The target is a DUF1659 domain-containing protein from Fretibacterium: MAVVENARRSGVSVKLNAGNDLLTGRMIVKSCSLGKIKPEADAEKVMRIVDLLAAVLEYPAVRVERTEVRSLEKV

The starting design is an 80-residue minibinder: NNSVKYKIKLFIKEGKEVFSEAMKSMNDIQKKSAKEAQKKFVEIMEKDGSKKIEQLSEKEVKKLAREVAEAFIDLNVPNQ

Predicted complex (target, then binder):
Amino acid sequence: MAVVENARRSGVSVKLNAGNDLLTGRMIVKSCSLGKIKPEADAEKVMRIVDLLAAVLEYPAVRVERTEVRSLEKV
Amino acid sequence: NNSVKYKIKLFIKEGKEVFSEAMKSMNDIQKKSAKEAQKKFVEIMEKDGSKKIEQLSEKEVKKLAREVAEAFIDLNVPNQ
């Protein structure tokens, strides 16, 4: 019995440094979602959008996170 | 201020025009993805757009908006 694994669309969010919390001193992290992207889109294409947006976003990016979903099917 | 608000609106308008033009040649599956990407594009600028846009000329705003919109399409819209 063979099992196939198919990449589904993945979520991408840009984590932004929105300053420090006055009570805890910890960085306030704001999320900017880029939506659900094609499974074949590579990380370079994702980072290009982040670089382009840097000129117009209020807060600087501290990291970019990609959450992948894969479906498993018996064939 | 008014200059920042104007340039954010200009950015959004120019980007929407790129989405609209691209959708003319798309099938229904591609259009669905493009509309979702367009919505996200607008949400980002309305929510997280910044005073820094004032530092750009109108020409630069339009150019950047087109580049961002094209990149959103490339990331989100499936190939035929």

The site combines a target strand, from Cys32 to Ile37, with a target helix presenting hydrophobic Ile49, Leu52, Leu53 and Val56. Target Arg9, Lys38 and Glu58 lie in nearby loops. Initially, the binder's second helix meets the strand, its fourth lies against the target helix, and its third reaches that helix's end. All structures and outcomes described here are predictions from a model, not laboratory findings. Below, residues belong to the binder unless assigned to the target.

## Candidate 1

Replacing valine 4 with alanine and glycine 49 with aspartate is predicted to stabilize the complex. Neither new residue holds a steady target contact, so the benefit may be indirect: Asp48, next to the altered loop position, now rests against target Leu57 and Glu58. Both replacements enter the parent sequence, the best design so far.

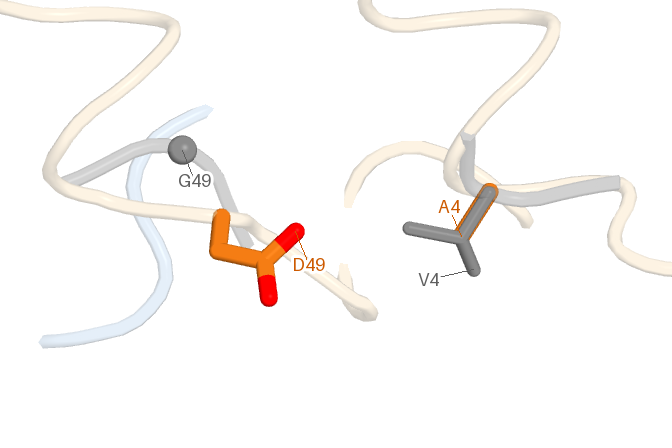
Glycine 49 to aspartate and valine 4 to alanine, with the old binder overlaid on the new pose, old side chains gray and new ones orange; target residues, otherwise blue, are too distant to appear. Dashes in these pictures mark polar contacts in a single prediction; some don't hold up in repeat predictions, and the text doesn't count them.

## Candidate 2

Lysine 40 to valine, with phenylalanine 72 to methionine, is predicted to boost binding. Val40 adds target Leu34 to the position's contact with target Gly35, a plausible hydrophobic gain, whereas Met72 only grazes target Ile49, against which the ring had packed. Their effects cannot be separated, and both are carried forward.

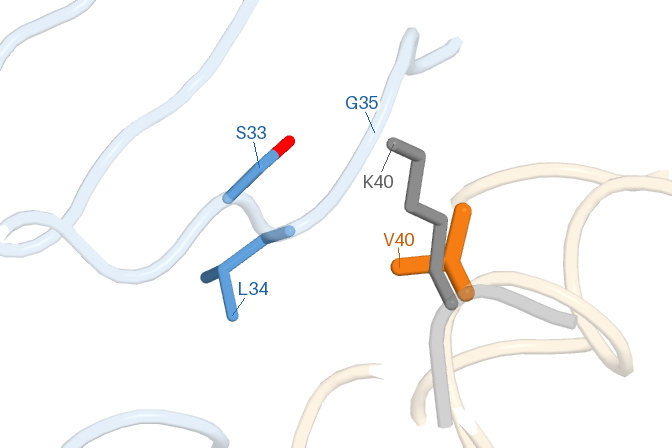
Lysine 40 to valine, beside target Ser33, Leu34 and Gly35.

## Candidate 3

Changing serine 33 to alanine and methionine 72 to phenylalanine is predicted to diminish binding. The ring regains target Ile49, but alanine lacks the hydroxyl of serine, and the hydrogen bond to target Arg9 disappears. Leu75 also loses its backbone bond to target Lys38. These losses may outweigh the restored packing; the parent sequence stands.

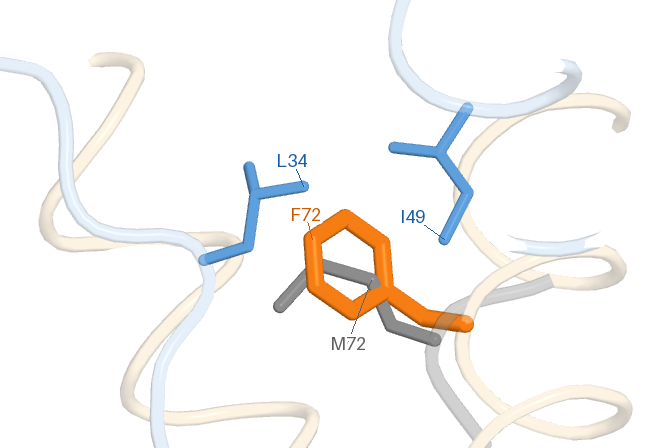
Methionine 72 to phenylalanine, near target Leu34 and Ile49.

## Candidate 4

This candidate combines aspartate 48 to leucine, lysine 51 to arginine, methionine 72 to phenylalanine and valine 77 to glutamine, and is predicted to destabilize the complex greatly. Leu48 settles on target Val56, while positions 48 and 51 lose hydrogen bonds to target Glu58, and position 77 loses its bond to target Lys38. Both ends of the interface may loosen. Nothing is retained.

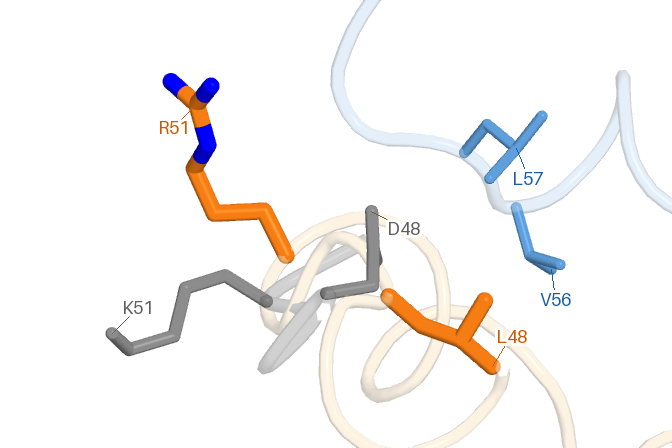
Aspartate 48 to leucine and lysine 51 to arginine, overlaid near target Val56 and Leu57.

## Candidate 5

Lysine 51 to arginine, paired with isoleucine 53 to tyrosine, is predicted to diminish binding. Tyr53 touches target Val56 as isoleucine did, but Met45 loses that contact, and the backbones of residues 51 and 52 release target Glu58. The larger side chains may displace the third helix, and both are discarded.

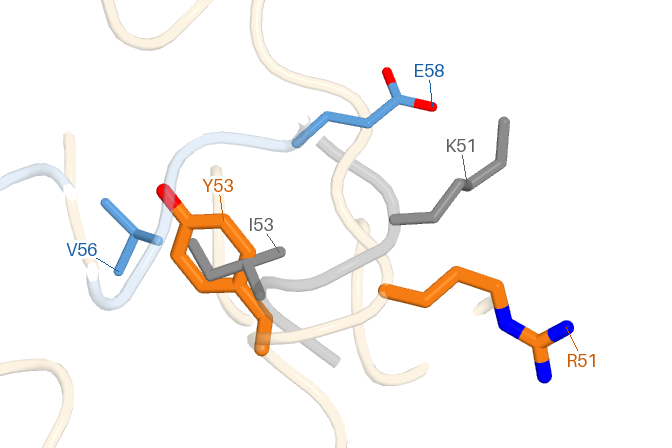
Isoleucine 53 to tyrosine and lysine 51 to arginine, with target Val56 and Glu58.

## Candidate 6

With serine 33 to alanine and aspartate 48 to alanine, predicted binding is essentially unchanged. Both positions give up hydrogen bonds, to target Arg9 and Glu58 respectively. Perhaps in compensation, Glu36 forms a salt bridge with target Arg9 and Ile44 reaches target Leu53. The parent sequence is kept.

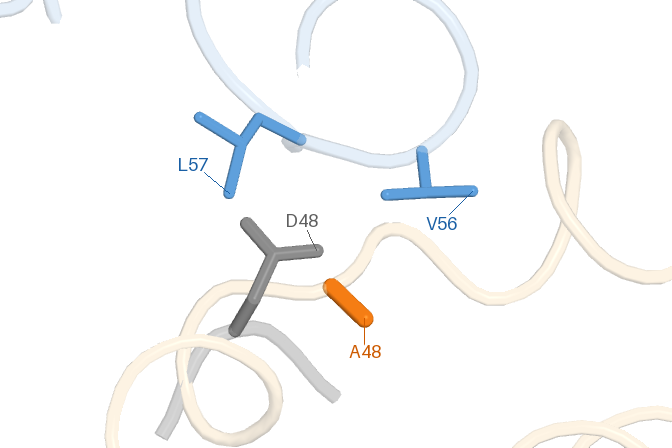
Aspartate 48 to alanine, overlaid beside target Val56 and Leu57.

## Candidate 7

Valine 40 to glutamine and asparagine 76 to methionine are predicted to leave stability about the same. Gln40 hydrogen-bonds to the backbone of target Ser33, while Met76 trades a backbone bond to target Arg9 for packing along target Gly35, Lys36 and Ile37. The added strand contact brings no net gain and is not adopted.

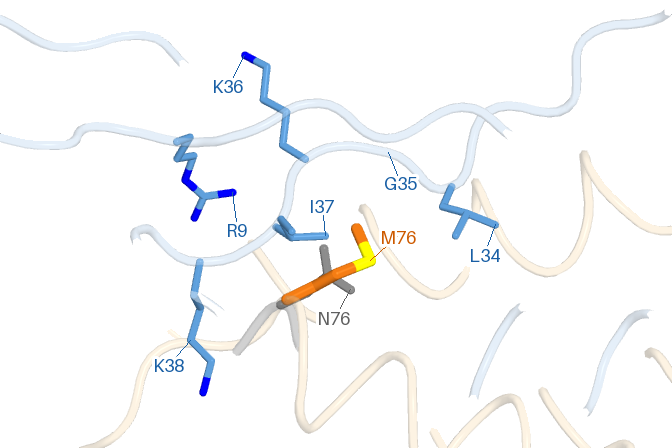
Asparagine 76 to methionine, with target Arg9 and Leu34 through Lys38.

## Candidate 8

Isoleucine 44 to valine, together with leucine 56 to aspartate, is predicted to diminish binding sharply. Val44 still meets target Cys32, but Asp56 puts a charge where leucine brushed nonpolar target Ala55 and Val56. That mismatch may be costly, as may the contacts with target Glu58 lost by Asp48 and Lys52. Neither replacement is kept.

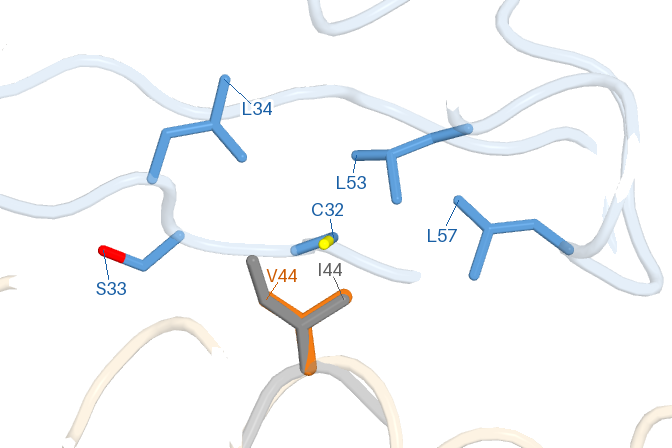
Isoleucine 44 to valine, among target Cys32, Leu34, Leu53 and Leu57.

## Candidate 9

Predicted stability hardly moves on changing aspartate 48 to arginine and proline 78 to aspartate. Arg48 forms a salt bridge with target Glu58 in place of a hydrogen bond to its backbone, but Asp78 approaches the like charge of target Glu40. Attraction and repulsion may cancel, and the parent sequence remains.

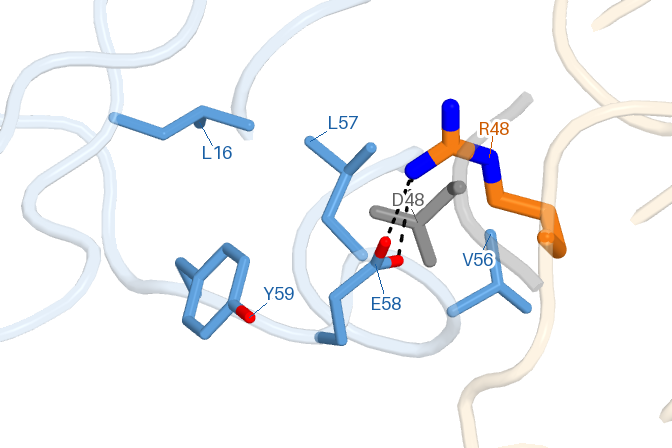
Aspartate 48 to arginine, near target Val56, Leu57 and Glu58.

## Candidate 10

Valine 40 to lysine and leucine 75 to valine are predicted to have little effect on binding. Position 40 shifts its contact along the strand to target Ser33. Val75 exchanges target Val46 for Ala41 but keeps target Ile37, Lys45 and Ile49 and the backbone bond to target Lys38, which may explain the tolerance. Neither is carried forward.

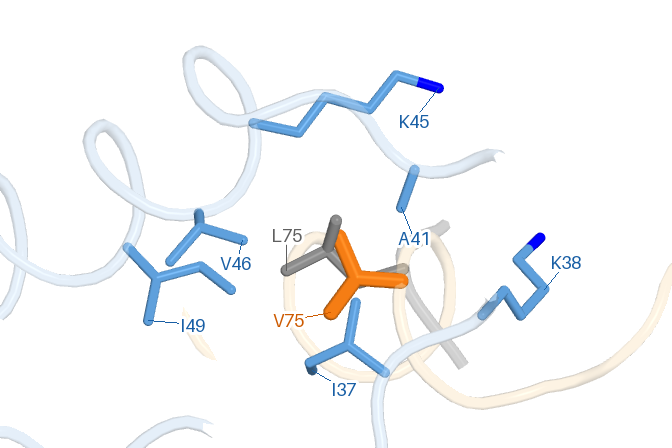
Leucine 75 to valine, among target Ile37, Ala41, Lys45, Val46 and Ile49.

## Candidate 11

The pairing of valine 40 to tyrosine and valine 68 to arginine is predicted to destabilize the complex severely. Tyr40 trades target Leu34 for Ser33. Arg68 retains target Leu52 and Leu53, but holding a charge against these hydrophobic residues is probably expensive. The candidate is dropped.

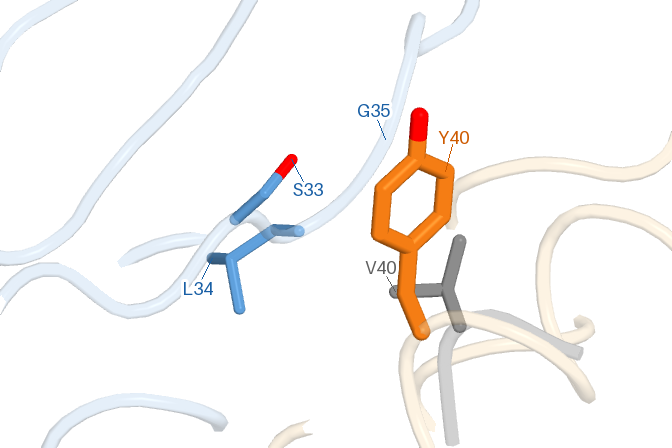
Valine 40 to tyrosine, beside target Ser33, Leu34 and Gly35.

## Candidate 12

Together, lysine 52 to isoleucine, leucine 56 to tyrosine, valine 68 to alanine and asparagine 76 to threonine are predicted to diminish binding greatly. Ile52 cannot reproduce lysine's hydrogen bond to the backbone of target Ala54, and Ala68 gives up close packing against target Leu52 and Leu53. New contacts from Tyr56 to target Ala55 and from Thr76 to target Ile37 apparently cannot compensate. The parent sequence is unchanged.

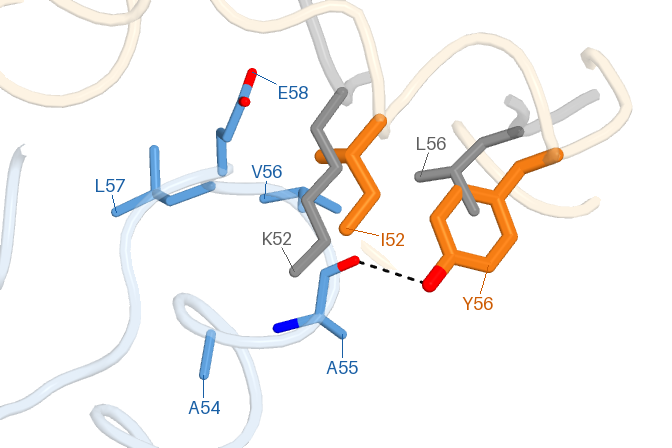
Lysine 52 to isoleucine and leucine 56 to tyrosine, with target Ala54 through Glu58.

## Candidate 13

Valine 40 to methionine, leucine 56 to tyrosine, leucine 64 to aspartate and asparagine 76 to leucine are predicted to destabilize the complex severely, and are discarded. The binder cannot be placed reliably, so contacts offer no explanation. One possibility is that aspartate is unsuitable where Leu64 bordered nonpolar target Leu52, Ala55 and Val56.

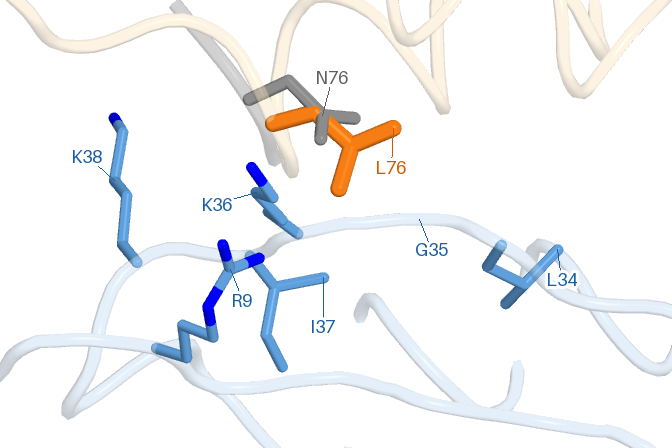
Asparagine 76 to leucine, with target Arg9 and Leu34 through Lys38.

## Candidate 14

Changing aspartate 48 to glycine and leucine 75 to phenylalanine is predicted to diminish binding. Glycine surrenders most of the position's contact with target Leu57 and Glu58 and may make the loop more flexible. Phe75 reaches target Val12 and Leu34 but leaves target Lys45, while Val77 loses its backbone bond to target Lys38, possibly displaced by the ring. The parent sequence stays.

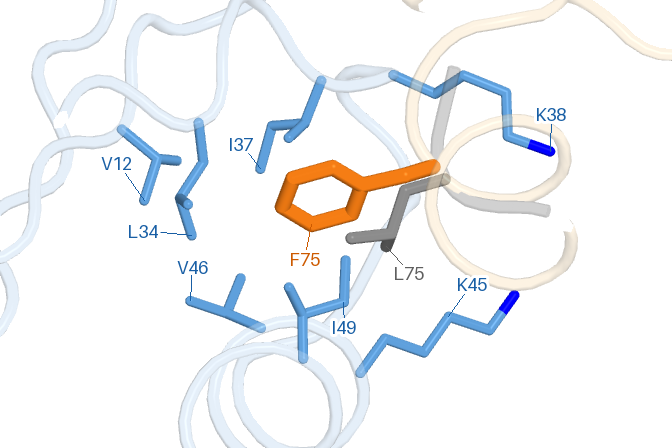
Leucine 75 to phenylalanine, among target Val12, Leu34, Ile37, Val46 and Ile49.

## Candidate 15

The combination of serine 33 to alanine, aspartate 48 to alanine, methionine 72 to phenylalanine and asparagine 76 to tyrosine is predicted to boost binding. Tyr76 keeps the backbone bond to target Arg9, lies along target Gly35 through Ile37, and hydrogen-bonds to the backbone of target Leu34 and Lys36. Phe72 restores packing against target Ile49. The alanines make little contact, but Asp49 now bonds backbone to backbone with target Val56.

Tyrosine's mix of packing and hydrogen bonding is an attractive explanation, since the other replacements brought no gain in earlier combinations, but its effect is not isolated. All four enter the parent sequence.

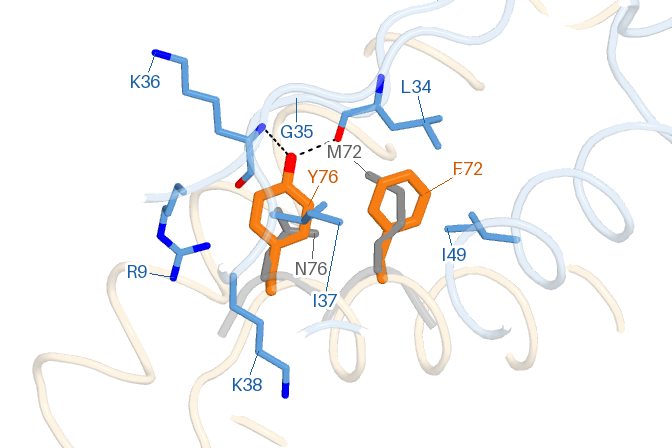
Asparagine 76 to tyrosine and methionine 72 to phenylalanine, with target Arg9, Leu34 through Lys38, and Ile49.

## Candidate 16

Valine 40 to arginine and leucine 75 to isoleucine leave predicted binding much as it was. Arg40 keeps target Leu34 and adds a hydrogen bond to the backbone of target Ser33. Ile75, like valine earlier, swaps target Val46 for Ala41 and preserves its other contacts, suggesting that several aliphatic shapes fit. The parent sequence is retained.

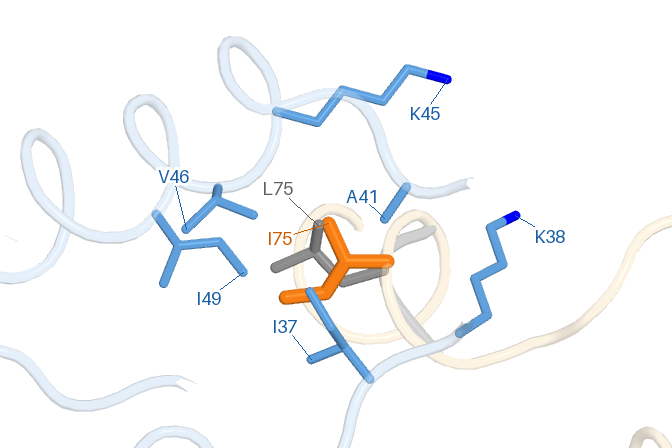
Leucine 75 to isoleucine, among target Ile37, Ala41, Lys45, Val46 and Ile49.

## Candidate 17

Reverting alanine 48 to aspartate and phenylalanine 72 to methionine is predicted to destabilize the complex. Asp48 recovers target Leu57 and Glu58, but Asp49 loses its backbone bond to target Val56, and Met72 only skims target Ile49. Tyr76 is still present, so the parent sequence appears to depend also on Ala48, Phe72 or both. The reversions are not kept.

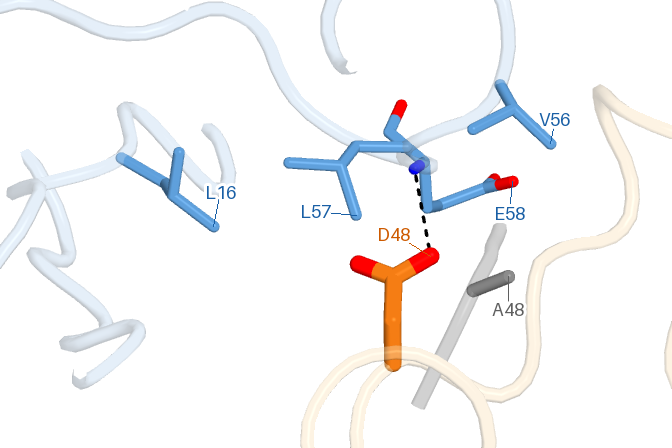
Alanine 48 to aspartate, overlaid near target Val56, Leu57 and Glu58.

## The resulting design

Candidate 15 is the best overall, with a confidently modelled interface and far better predicted binding than the start: NNSAKYKIKLFIKEGKEVFSEAMKSMNDIQKKAAKEAQKVFVEIMEKADSKKIEQLSEKEVKKLAREVAEAFIDLYVPNQ

It differs from the starting design at Ala4, Ala33, Val40, Ala48, Asp49 and Tyr76.

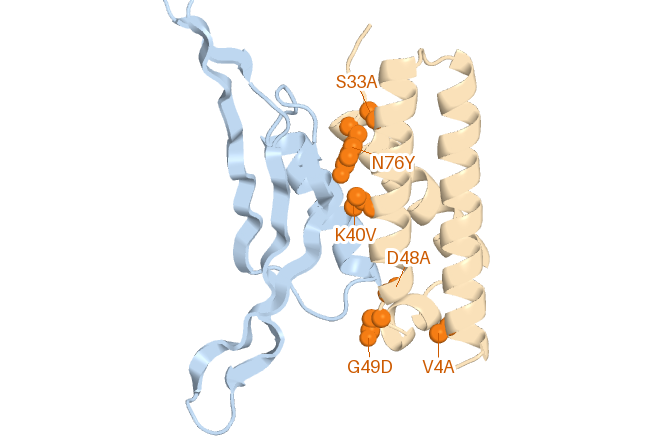
The final complex, with the target pale blue, the binder pale orange and side chains that differ from the start as orange spheres.

The predictions favor a hydrophobic face on the binder's fourth helix: Leu64 and Val68 against target Leu52, Ala71 and Phe72 against target Ile49, and a branched aliphatic residue at 75, whose backbone bonds to target Lys38. Asp74 adds a salt bridge to target Lys45. The choice between phenylalanine and methionine at 72 appears to depend on the surrounding sequence.

Along the target strand, they favor Ile44 and a tyrosine at 76 that both packs and hydrogen-bonds, while position 40 accommodates valine or long polar side chains. At the end of the target helix, they favor packing by Met45 and hydrogen bonds to the target backbone from Lys52 and the backbone of Asp49.

Features to avoid, each seen only alongside other replacements, are charges at 56, 64 or 68, smaller side chains at 44 or 68, arginine at 51, loss of Lys52, and aromatic bulk at 53 or 75.